The target was MntR, a transcriptional regulator from Bacillota, with this sequence: MDKIKESGENYLETILILMEKKGSVRSVDIVEELGYSKSSVSRGVNLLKEKGYIEIDSDGYISFTKDGDQAVKRIYERHRILTDFLISLGVPKSVAEDDACKIEHVISEKTMDIIKGMMSK

The starting design was a 63-residue minibinder: LSEYAREIVEYYGAEELENFRRRRRRRMRERSEDEELLDMFADDDPEFAEELRERLRRRRRRQ

This is the structural model for those sequences.
Amino acid sequence: MDKIKESGENYLETILILMEKKGSVRSVDIVEELGYSKSSVSRGVNLLKEKGYIEIDSDGYISFTKDGDQAVKRIYERHRILTDFLISLGVPKSVAEDDACKIEHVISEKTMDIIKGMMSK
Amino acid sequence: LSEYAREIVEYYGAEELENFRRRRRRRMRERSEDEELLDMFADDDPEFAEELRERLRRRRRRQ
């Protein structure tokens, strides 16, 4: 199973936000949002396509595959669970949200499953 | 088209998407495009990753 890194998840998250804002997304929209060069964005987007998270049609419009959709949902679920877990330990909400953001992209699935189980009690 | 964005807003709320945007802006303040590409390609294109490492070393020496 190919594992996407934190920066790859950042691209997926960027695509999702742009779809919400604009209704459709091409690489130029990502260039404008991130402020990166066209070549950098092209490489990042093509890697996500090669890994099976997105498709790009003949006009350049980006869409999520089924795997891409699942990846985005998992990112948001992990963020929510981690934030609530940290708050349950006494971490202030704003600190918990910041720390969850740092952790959510690198934490193992085993650790997340344990935390999710603890929060389900 | 953007069914997932609507689903997330309806389930988690608009506040959650704004928190997400805020976190991304913080991350982008601390990371250059070459650092992000390095993170993405380190395991998938080792030769490109090494070129990116060299670029980052050269930029640090100029500072």

The site on MntR was mostly helical. It mixed nonpolar and aromatic residues, such as Leu16, Ile17, Tyr36, Leu47 and Tyr76, with acidic ones, including Glu6, Glu13, Glu20 and Glu104, and basic ones, including Lys5, Arg43 and Arg80. All structures and binding outcomes here were computed from models of the complex, not measured. Each round made substitutions in the baseline, the best design up to that point. The starting design could not be placed on the target with confidence.

## Round 1: Glu36 and Met40

Substituting Glu36Met and Met40Ser in the binder's third helix gave a poorer predicted binder. The pair removed a negative charge and moved a methionine about one turn along the helix. Neither this variant nor the starting design had a reliable binding mode, so no contacts could explain the result, and the starting design remained the baseline.

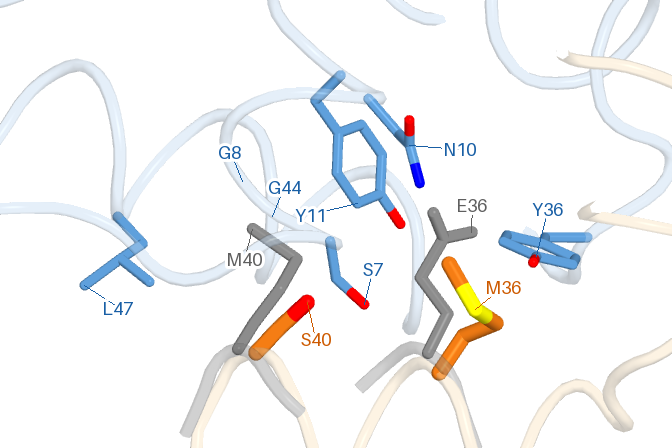
Glu36Met and Met40Ser near target Ser7, Tyr11, Tyr36 and Leu47, with old side chains in gray, new ones in orange and target residues in blue. In every panel, a dashed line is a polar contact in that particular model; the discussion ignores those that don't recur across predictions.

## Round 2: Leu17 and Phe48

Leu17Val in helix 2 and Phe48Tyr in helix 4 were together predicted to be advantageous, and both entered the baseline. The binder now took a definite position, with Tyr48 against target Arg43 and Val17 just grazing target Tyr76. An aromatic ring with a polar edge is a reasonable neighbor for arginine, although the gain could not be assigned to either substitution alone.

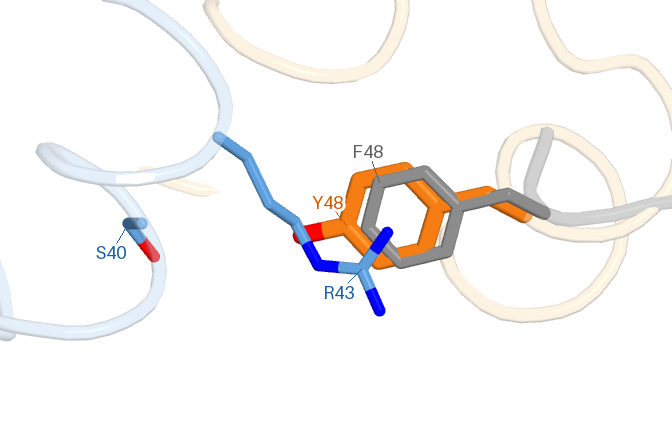
Phe48Tyr beside target Ser40 and Arg43.

## Round 3: Arg21 and Arg27

Predicted affinity was lower with Arg21Asn and Arg27Leu, both in helix 2. In the baseline, Arg21 lay against target Ile17, formed a salt bridge with Glu20 and hydrogen-bonded to Tyr76, while binder Arg27 paired with target Glu6. The variant had no dependable placement, perhaps because two shorter, neutral side chains could not replace those links to an acidic surface.

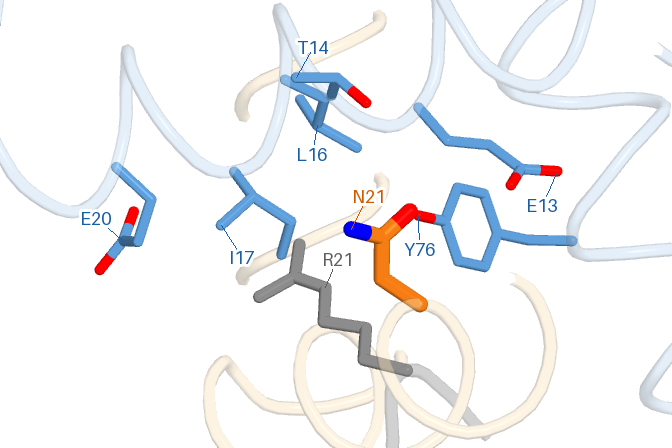
Arg21Asn with target Ile17, Glu20 and Tyr76.

## Round 4: Arg27 and Tyr48

The combination of Arg27Thr and Tyr48Glu was computed to be strongly unfavorable, and the model no longer settled on a complex. Threonine could not supply Arg27's salt bridge to target Glu6, and glutamate took away the ring resting on target Arg43. An acid next to that arginine might have looked attractive, but the possibility of a new charge pair did not rescue the design.

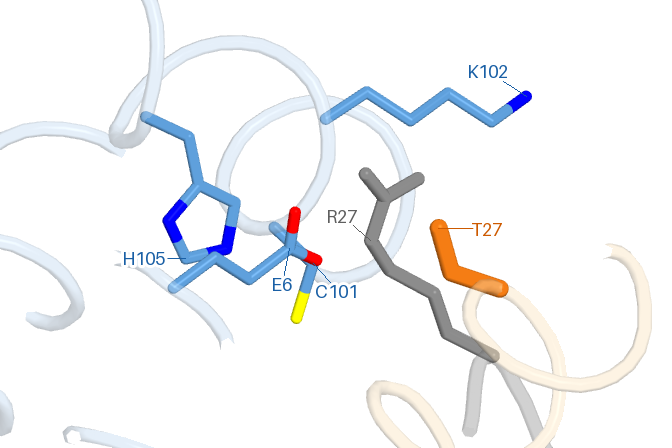
Arg27Thr near target Glu6, Cys101, Lys102 and His105.

## Round 5: Ala5 and Arg21

Ala5Val in helix 1, made with Arg21Gln, was predicted to be damaging. Ala5 had sat against target Glu20, the same residue that formed a salt bridge with binder Arg21. Added bulk at the first position or lost charge at the second could have disturbed this patch, but the variant's placement was too uncertain to say.

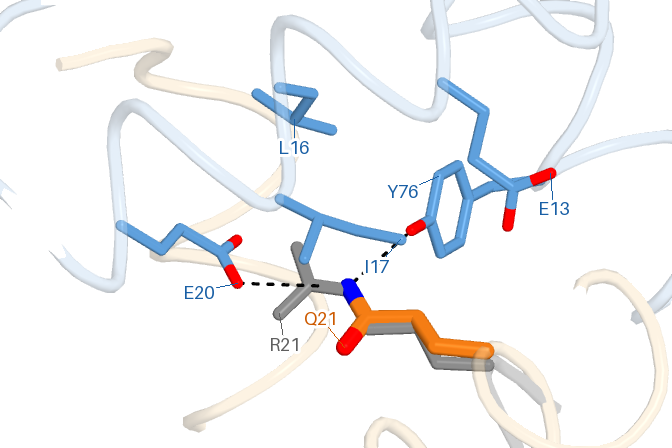
Arg21Gln among target Glu13, Ile17, Glu20 and Tyr76.

## Round 6: Arg21

On its own, Arg21Tyr produced a better predicted binder, which became the baseline. The tyrosine gave up arginine's links to target Glu20 and Tyr76 but kept the contact with Ile17. It also lay against target Glu13 and Thr14, with a hydrogen bond to Glu33 and a backbone hydrogen bond to Glu13. This suggested that the position valued a broad packing surface with a polar tip more than a positive charge.

Elsewhere, binder Ile8 met target Leu16, binder Val17 settled onto target Tyr76, and binder Glu16 paired with target Arg80. The binder's Arg23 and Arg25 lost salt bridges to target Glu97 and Glu33, respectively.

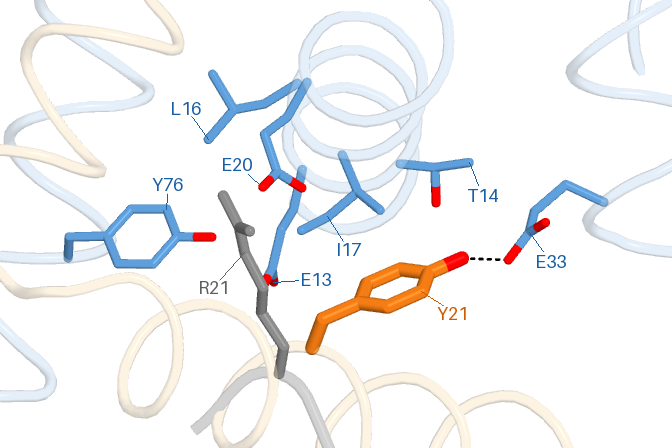
Arg21Tyr with target Glu13, Thr14, Ile17 and Glu33.

## Round 7: Ile8

The single substitution Ile8Leu in helix 1 sharply lowered predicted affinity. Ile8 had nestled among target Leu16, Val72, Lys73 and Tyr76, and with leucine there was no trustworthy binding mode. The two side chains share a size and a nonpolar character but branch differently, so shape may have mattered. The contacts did not explain why the loss was so large.

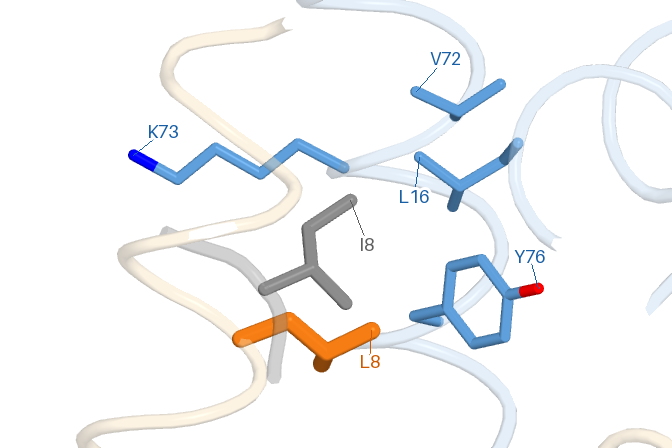
Ile8Leu amid target Leu16, Val72, Lys73 and Tyr76.

## Round 8: Glu18

Glu18Arg in helix 2 was predicted to be tolerated, with no clear gain, and was not carried forward. It replaced a close approach between two acids, binder Glu18 and target Glu20, with a salt bridge. Binder Arg23 also regained its bridge to target Glu97, but binder Tyr4 left target Phe64, and binder Ala5 shifted from target Glu20 to Met19. These rearrangements may have offset the better charge match.

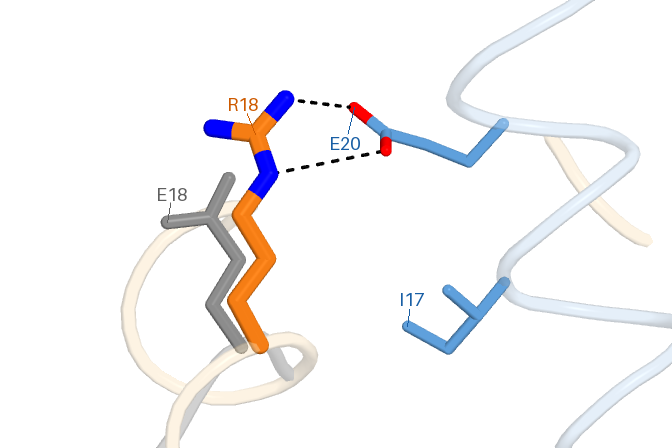
Glu18Arg beside target Ile17 and Glu20.

## Round 9: Glu36 and Asp43

A far poorer predicted binder came from Glu36Lys in helix 3 and Asp43Gln in the loop after it. Glu36 had touched target Ser7 and Tyr36, with a backbone hydrogen bond to Ser7, and binder Asp43 had formed a salt bridge with target Lys5. The variant could not be positioned reliably. Removing two acids and adding a base plausibly suited the region around that target lysine badly.

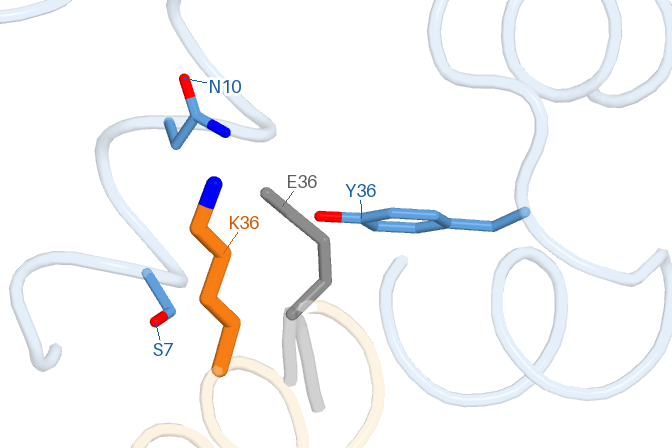
Glu36Lys near target Ser7, Asn10 and Tyr36.

## Round 10: Leu1, Tyr21 and Phe41

Together, Leu1Lys, Tyr21Ala and Phe41Arg were predicted to be severely damaging, and left no well-defined complex. Leu1, at the binder's tip, had only brushed the target, so the two aromatic residues were the likelier causes. Alanine removed the ring covering target Glu13, Thr14 and Ile17. In helix 3, Phe41 had rested on target Arg43 and Leu47, where an arginine would have faced a like charge and a nonpolar side chain.

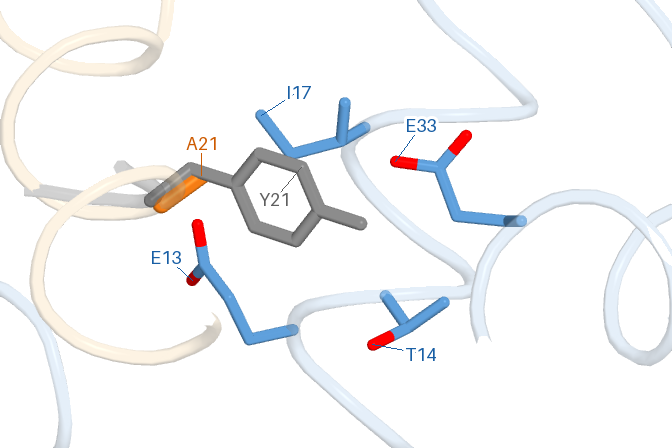
Tyr21Ala with target Glu13, Thr14, Ile17 and Glu33.

## Round 11: Ile8 and Phe20

Ile8Arg with Phe20Val was computed to be unfavorable. Arg8 traded isoleucine's nonpolar contacts for a salt bridge to target Asp69. In helix 2, Phe20 had reached target Glu13, Ile75, Tyr76, His79, Cys101 and Glu104, whereas the smaller valine touched only Tyr76 and His79. Lost packing at one or both positions probably outweighed the new charge pair.

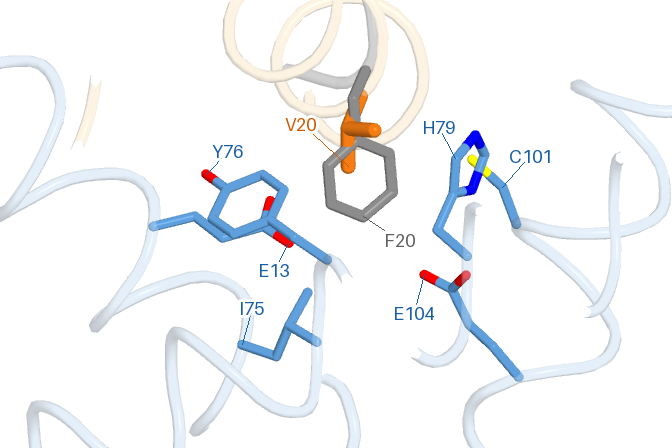
Phe20Val among target Glu13, Ile75, Tyr76 and His79.

## Round 12: Glu33 and Asp44

Predicted affinity fell steeply with the binder substitutions Glu33Ser and Asp44Gln. In helix 3, Glu33 had lain against target Tyr36 and hydrogen-bonded to Ser37, including its backbone, and to Ser40. The binder's loop residue Asp44 had touched target Leu47 and paired with Lys51. Serine was probably too short for the first network, and glutamine lacked the charge for the second. The binder's placement became uncertain.

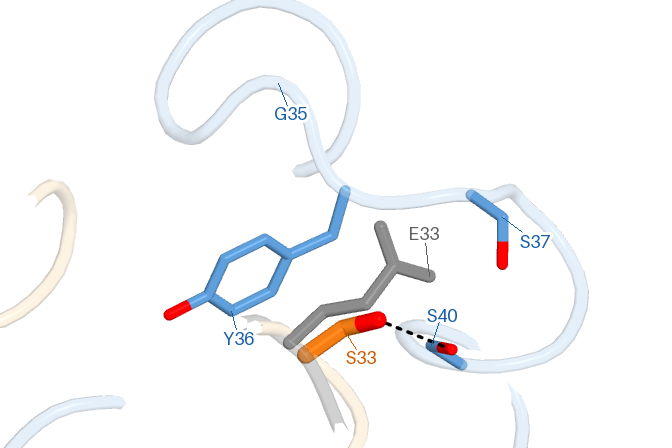
Glu33Ser beside target Tyr36, Ser37 and Ser40.

## Round 13: Tyr4 and Arg23

Tyr4Leu in helix 1 and Arg23Leu in helix 2 were computed to be favorable, and both joined the baseline. Leu4 kept tyrosine's contacts with target Phe64 and Asp69 and added Leu16, Val72 and Lys73. Leu23 still lay against target Glu97 and Cys101, though without arginine's salt bridge to Asp98.

Some packing was lost elsewhere, including that of binder Ile8 with target Val72 and binder Phe20 with target Cys101. A better fit of Leu4 in its largely nonpolar patch was a plausible source of the gain, but neither leucine was tested alone.

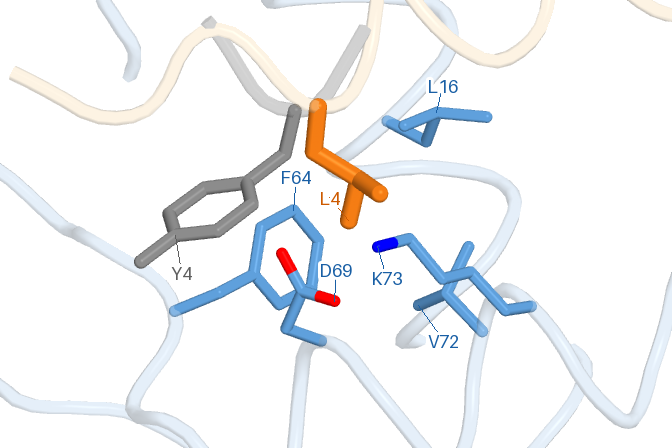
Tyr4Leu with target Leu16, Phe64, Asp69, Val72 and Lys73.

## Round 14: Ala14 and Phe20

Two helix 2 substitutions, Ala14Leu and Phe20Met, left predicted affinity about the same, so the baseline stood. Ala14 had made no consistent contact, and leucine only skimmed target Glu20. Met20 kept phenylalanine's contacts with target Glu13, Ile75, Tyr76 and His79, losing Glu104. A long, flexible nonpolar side chain seemed able to cover most of what the ring had covered.

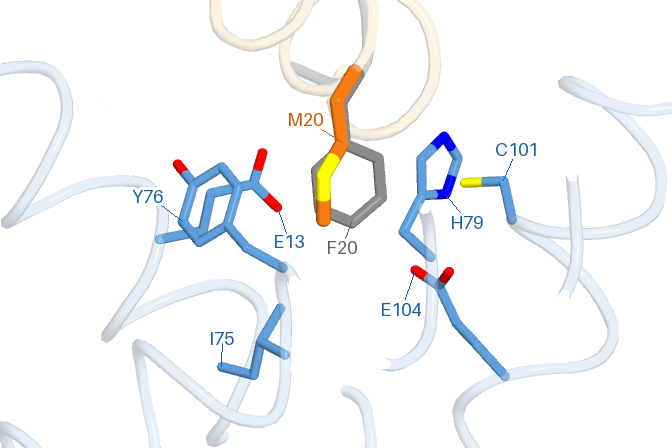
Phe20Met near target Ile75, Tyr76, His79 and Glu104.

## Round 15: Phe20, Glu36 and Leu37

With Phe20Met, Glu36Asn and Leu37Met, predicted affinity was higher, and all three were carried forward. Met20 made the same contacts as in the previous round. Asn36 kept the backbone hydrogen bond to target Ser7 and exchanged a hydrogen bond to Asn10 for one to Tyr36. Binder Met37 reached target Tyr11 and Tyr36 in addition to Ser40, which leucine had already touched.

Nearby, binder Phe41 gained contact with target Gly44 and binder Asp45 paired with target Arg43, while binder Met40 lost a backbone hydrogen bond to target Ser7. Since Phe20Met had been part of a neutral pair, the helix 3 changes were the likelier contributors, though this was not isolated.

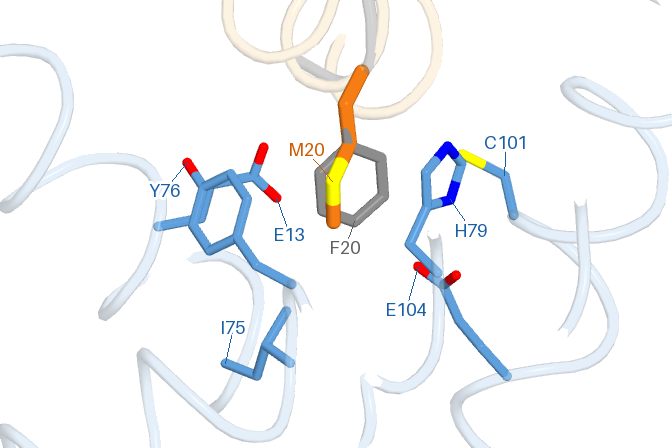
Phe20Met with target Glu13, Ile75, Tyr76 and His79.

## Round 16: Ala5 and Arg24

Ala5Met and Arg24Ile made the design a poorer predicted binder. Met5 added target Ile17 to alanine's contacts with Leu16 and Glu20, but binder Ser2 came away from target Met19, and binder Ile8 from target Leu16 and Lys73. In helix 2, Arg24 had formed salt bridges with target Glu13 and Glu104 and hydrogen bonds with Asn10 and His105. Isoleucine merely touched Asn10 and Glu13. Either the lost polar network or a displaced first helix could have accounted for the decline.

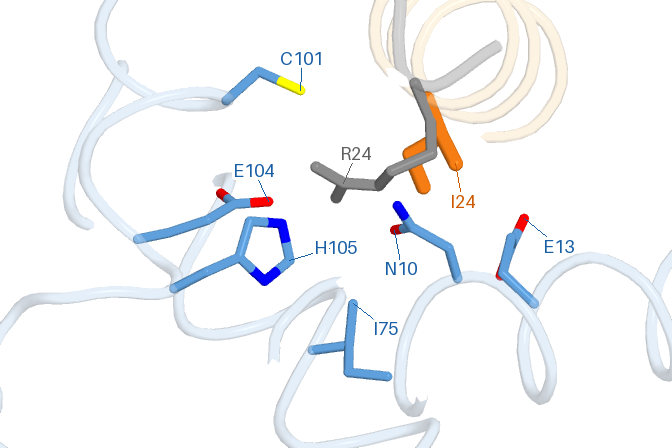
Arg24Ile among target Asn10, Glu13, Glu104 and His105.

## Round 17: Ala5 and Ala14

The pair Ala5Leu and Ala14Leu was predicted to be damaging. Leu5 touched the same target residues as alanine, Leu16 and Glu20, and binder Leu14 now leaned on Glu20 too. Meanwhile binder Ser2 lost target Met19, and binder Met20 lost target Glu13. The extra nonpolar bulk may have crowded the target's Glu20 while offering its charge no partner.

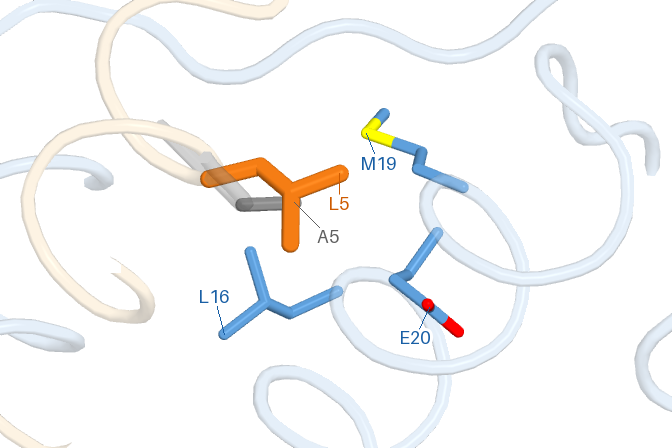
Ala5Leu beside target Leu16, Met19 and Glu20.

## Round 18: Ser2, Met28 and Met37

Ser2Tyr, Met28Lys and Met37Ile were computed to be highly unfavorable as a set. Near the binder's N terminus, Ser2 had rested on target Met19, whereas tyrosine only grazed Gly23. In helix 2, Lys28 kept contact with target Asn10 and gained a salt bridge to Glu6, but lost methionine's contact with Leu34. Binder Ile37 held on to target Tyr36 while losing Tyr11 and Ser40.

Hydrogen bonds from binder Arg24 to target Asn10 and from binder Asn36 to target Ser7 also disappeared. Binder Asp39 gained contacts but came close to the like charge of target Glu6. The disruption appeared too widespread for the new salt bridge to make up for it.

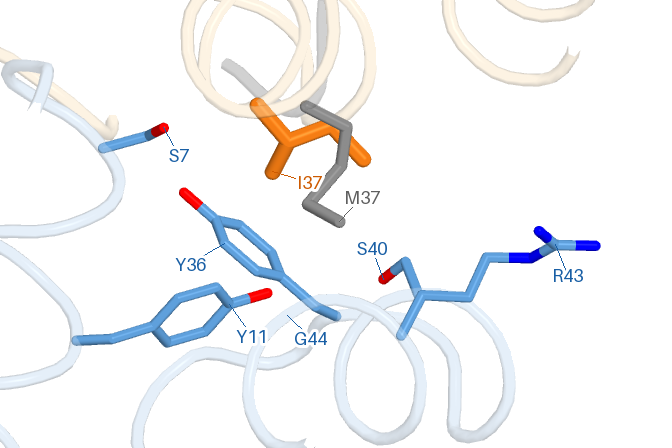
Met37Ile with target Tyr11, Tyr36 and Ser40.

## The final design

The best design was the baseline from round 15: LSELAREIVEYYGAEEVENMYRLRRRRMRERSEDENMLDMFADDDPEYAEELRERLRRRRRRQ

It carried Tyr4Leu, Leu17Val, Phe20Met, Arg21Tyr, Arg23Leu, Glu36Asn, Leu37Met and Phe48Tyr. It was a far better predicted binder than the starting design, with a confidently modeled interface.

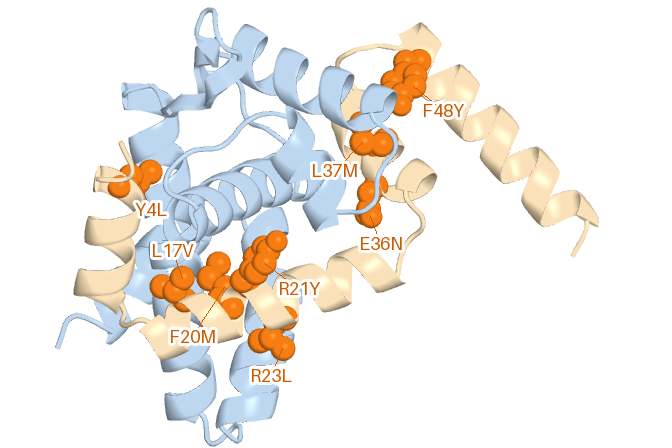
The final complex, with the target in pale blue, the binder in pale orange and side chains that differ from the start as orange spheres.

## What MntR wanted from a binder

In helix 1, the predictions favored Leu4 and Ile8 against the target patch around Leu16, Lys73 and Tyr76, with a small alanine at position 5. Every larger residue tried there belonged to a poorer design, though always alongside another substitution.

In helix 2, they favored a large nonpolar residue, methionine or phenylalanine, at position 20 against target Ile75, Tyr76 and His79. Tyrosine at binder position 21, lying on target Glu13 and Ile17 and hydrogen-bonding to Glu33, was the only gain traced to a single substitution. The best design also kept Arg24 and Arg27 facing target Glu13, Glu104 and Glu6.

From helix 3 onward, the favored design spread Met37, Met40, Phe41 and Tyr48 over the target surface around Tyr11, Tyr36, Arg43 and Leu47. Around them, binder Glu33 and Asn36 supplied hydrogen bonds, and binder Asp43, Asp44 and Asp45 met target Lys5, Lys51 and Arg43, respectively.

The predictions argued directly against leucine at position 8. Less directly, through combined substitutions, they argued against small residues at positions 20 and 21, against replacing the rings at 41 and 48 with charged side chains, and against removing the charges at 24, 27, 33, 43 and 44. Introducing a salt bridge at position 8, 18 or 28 never raised predicted affinity, and the designs that gave up packing at the same position to make one fared worse.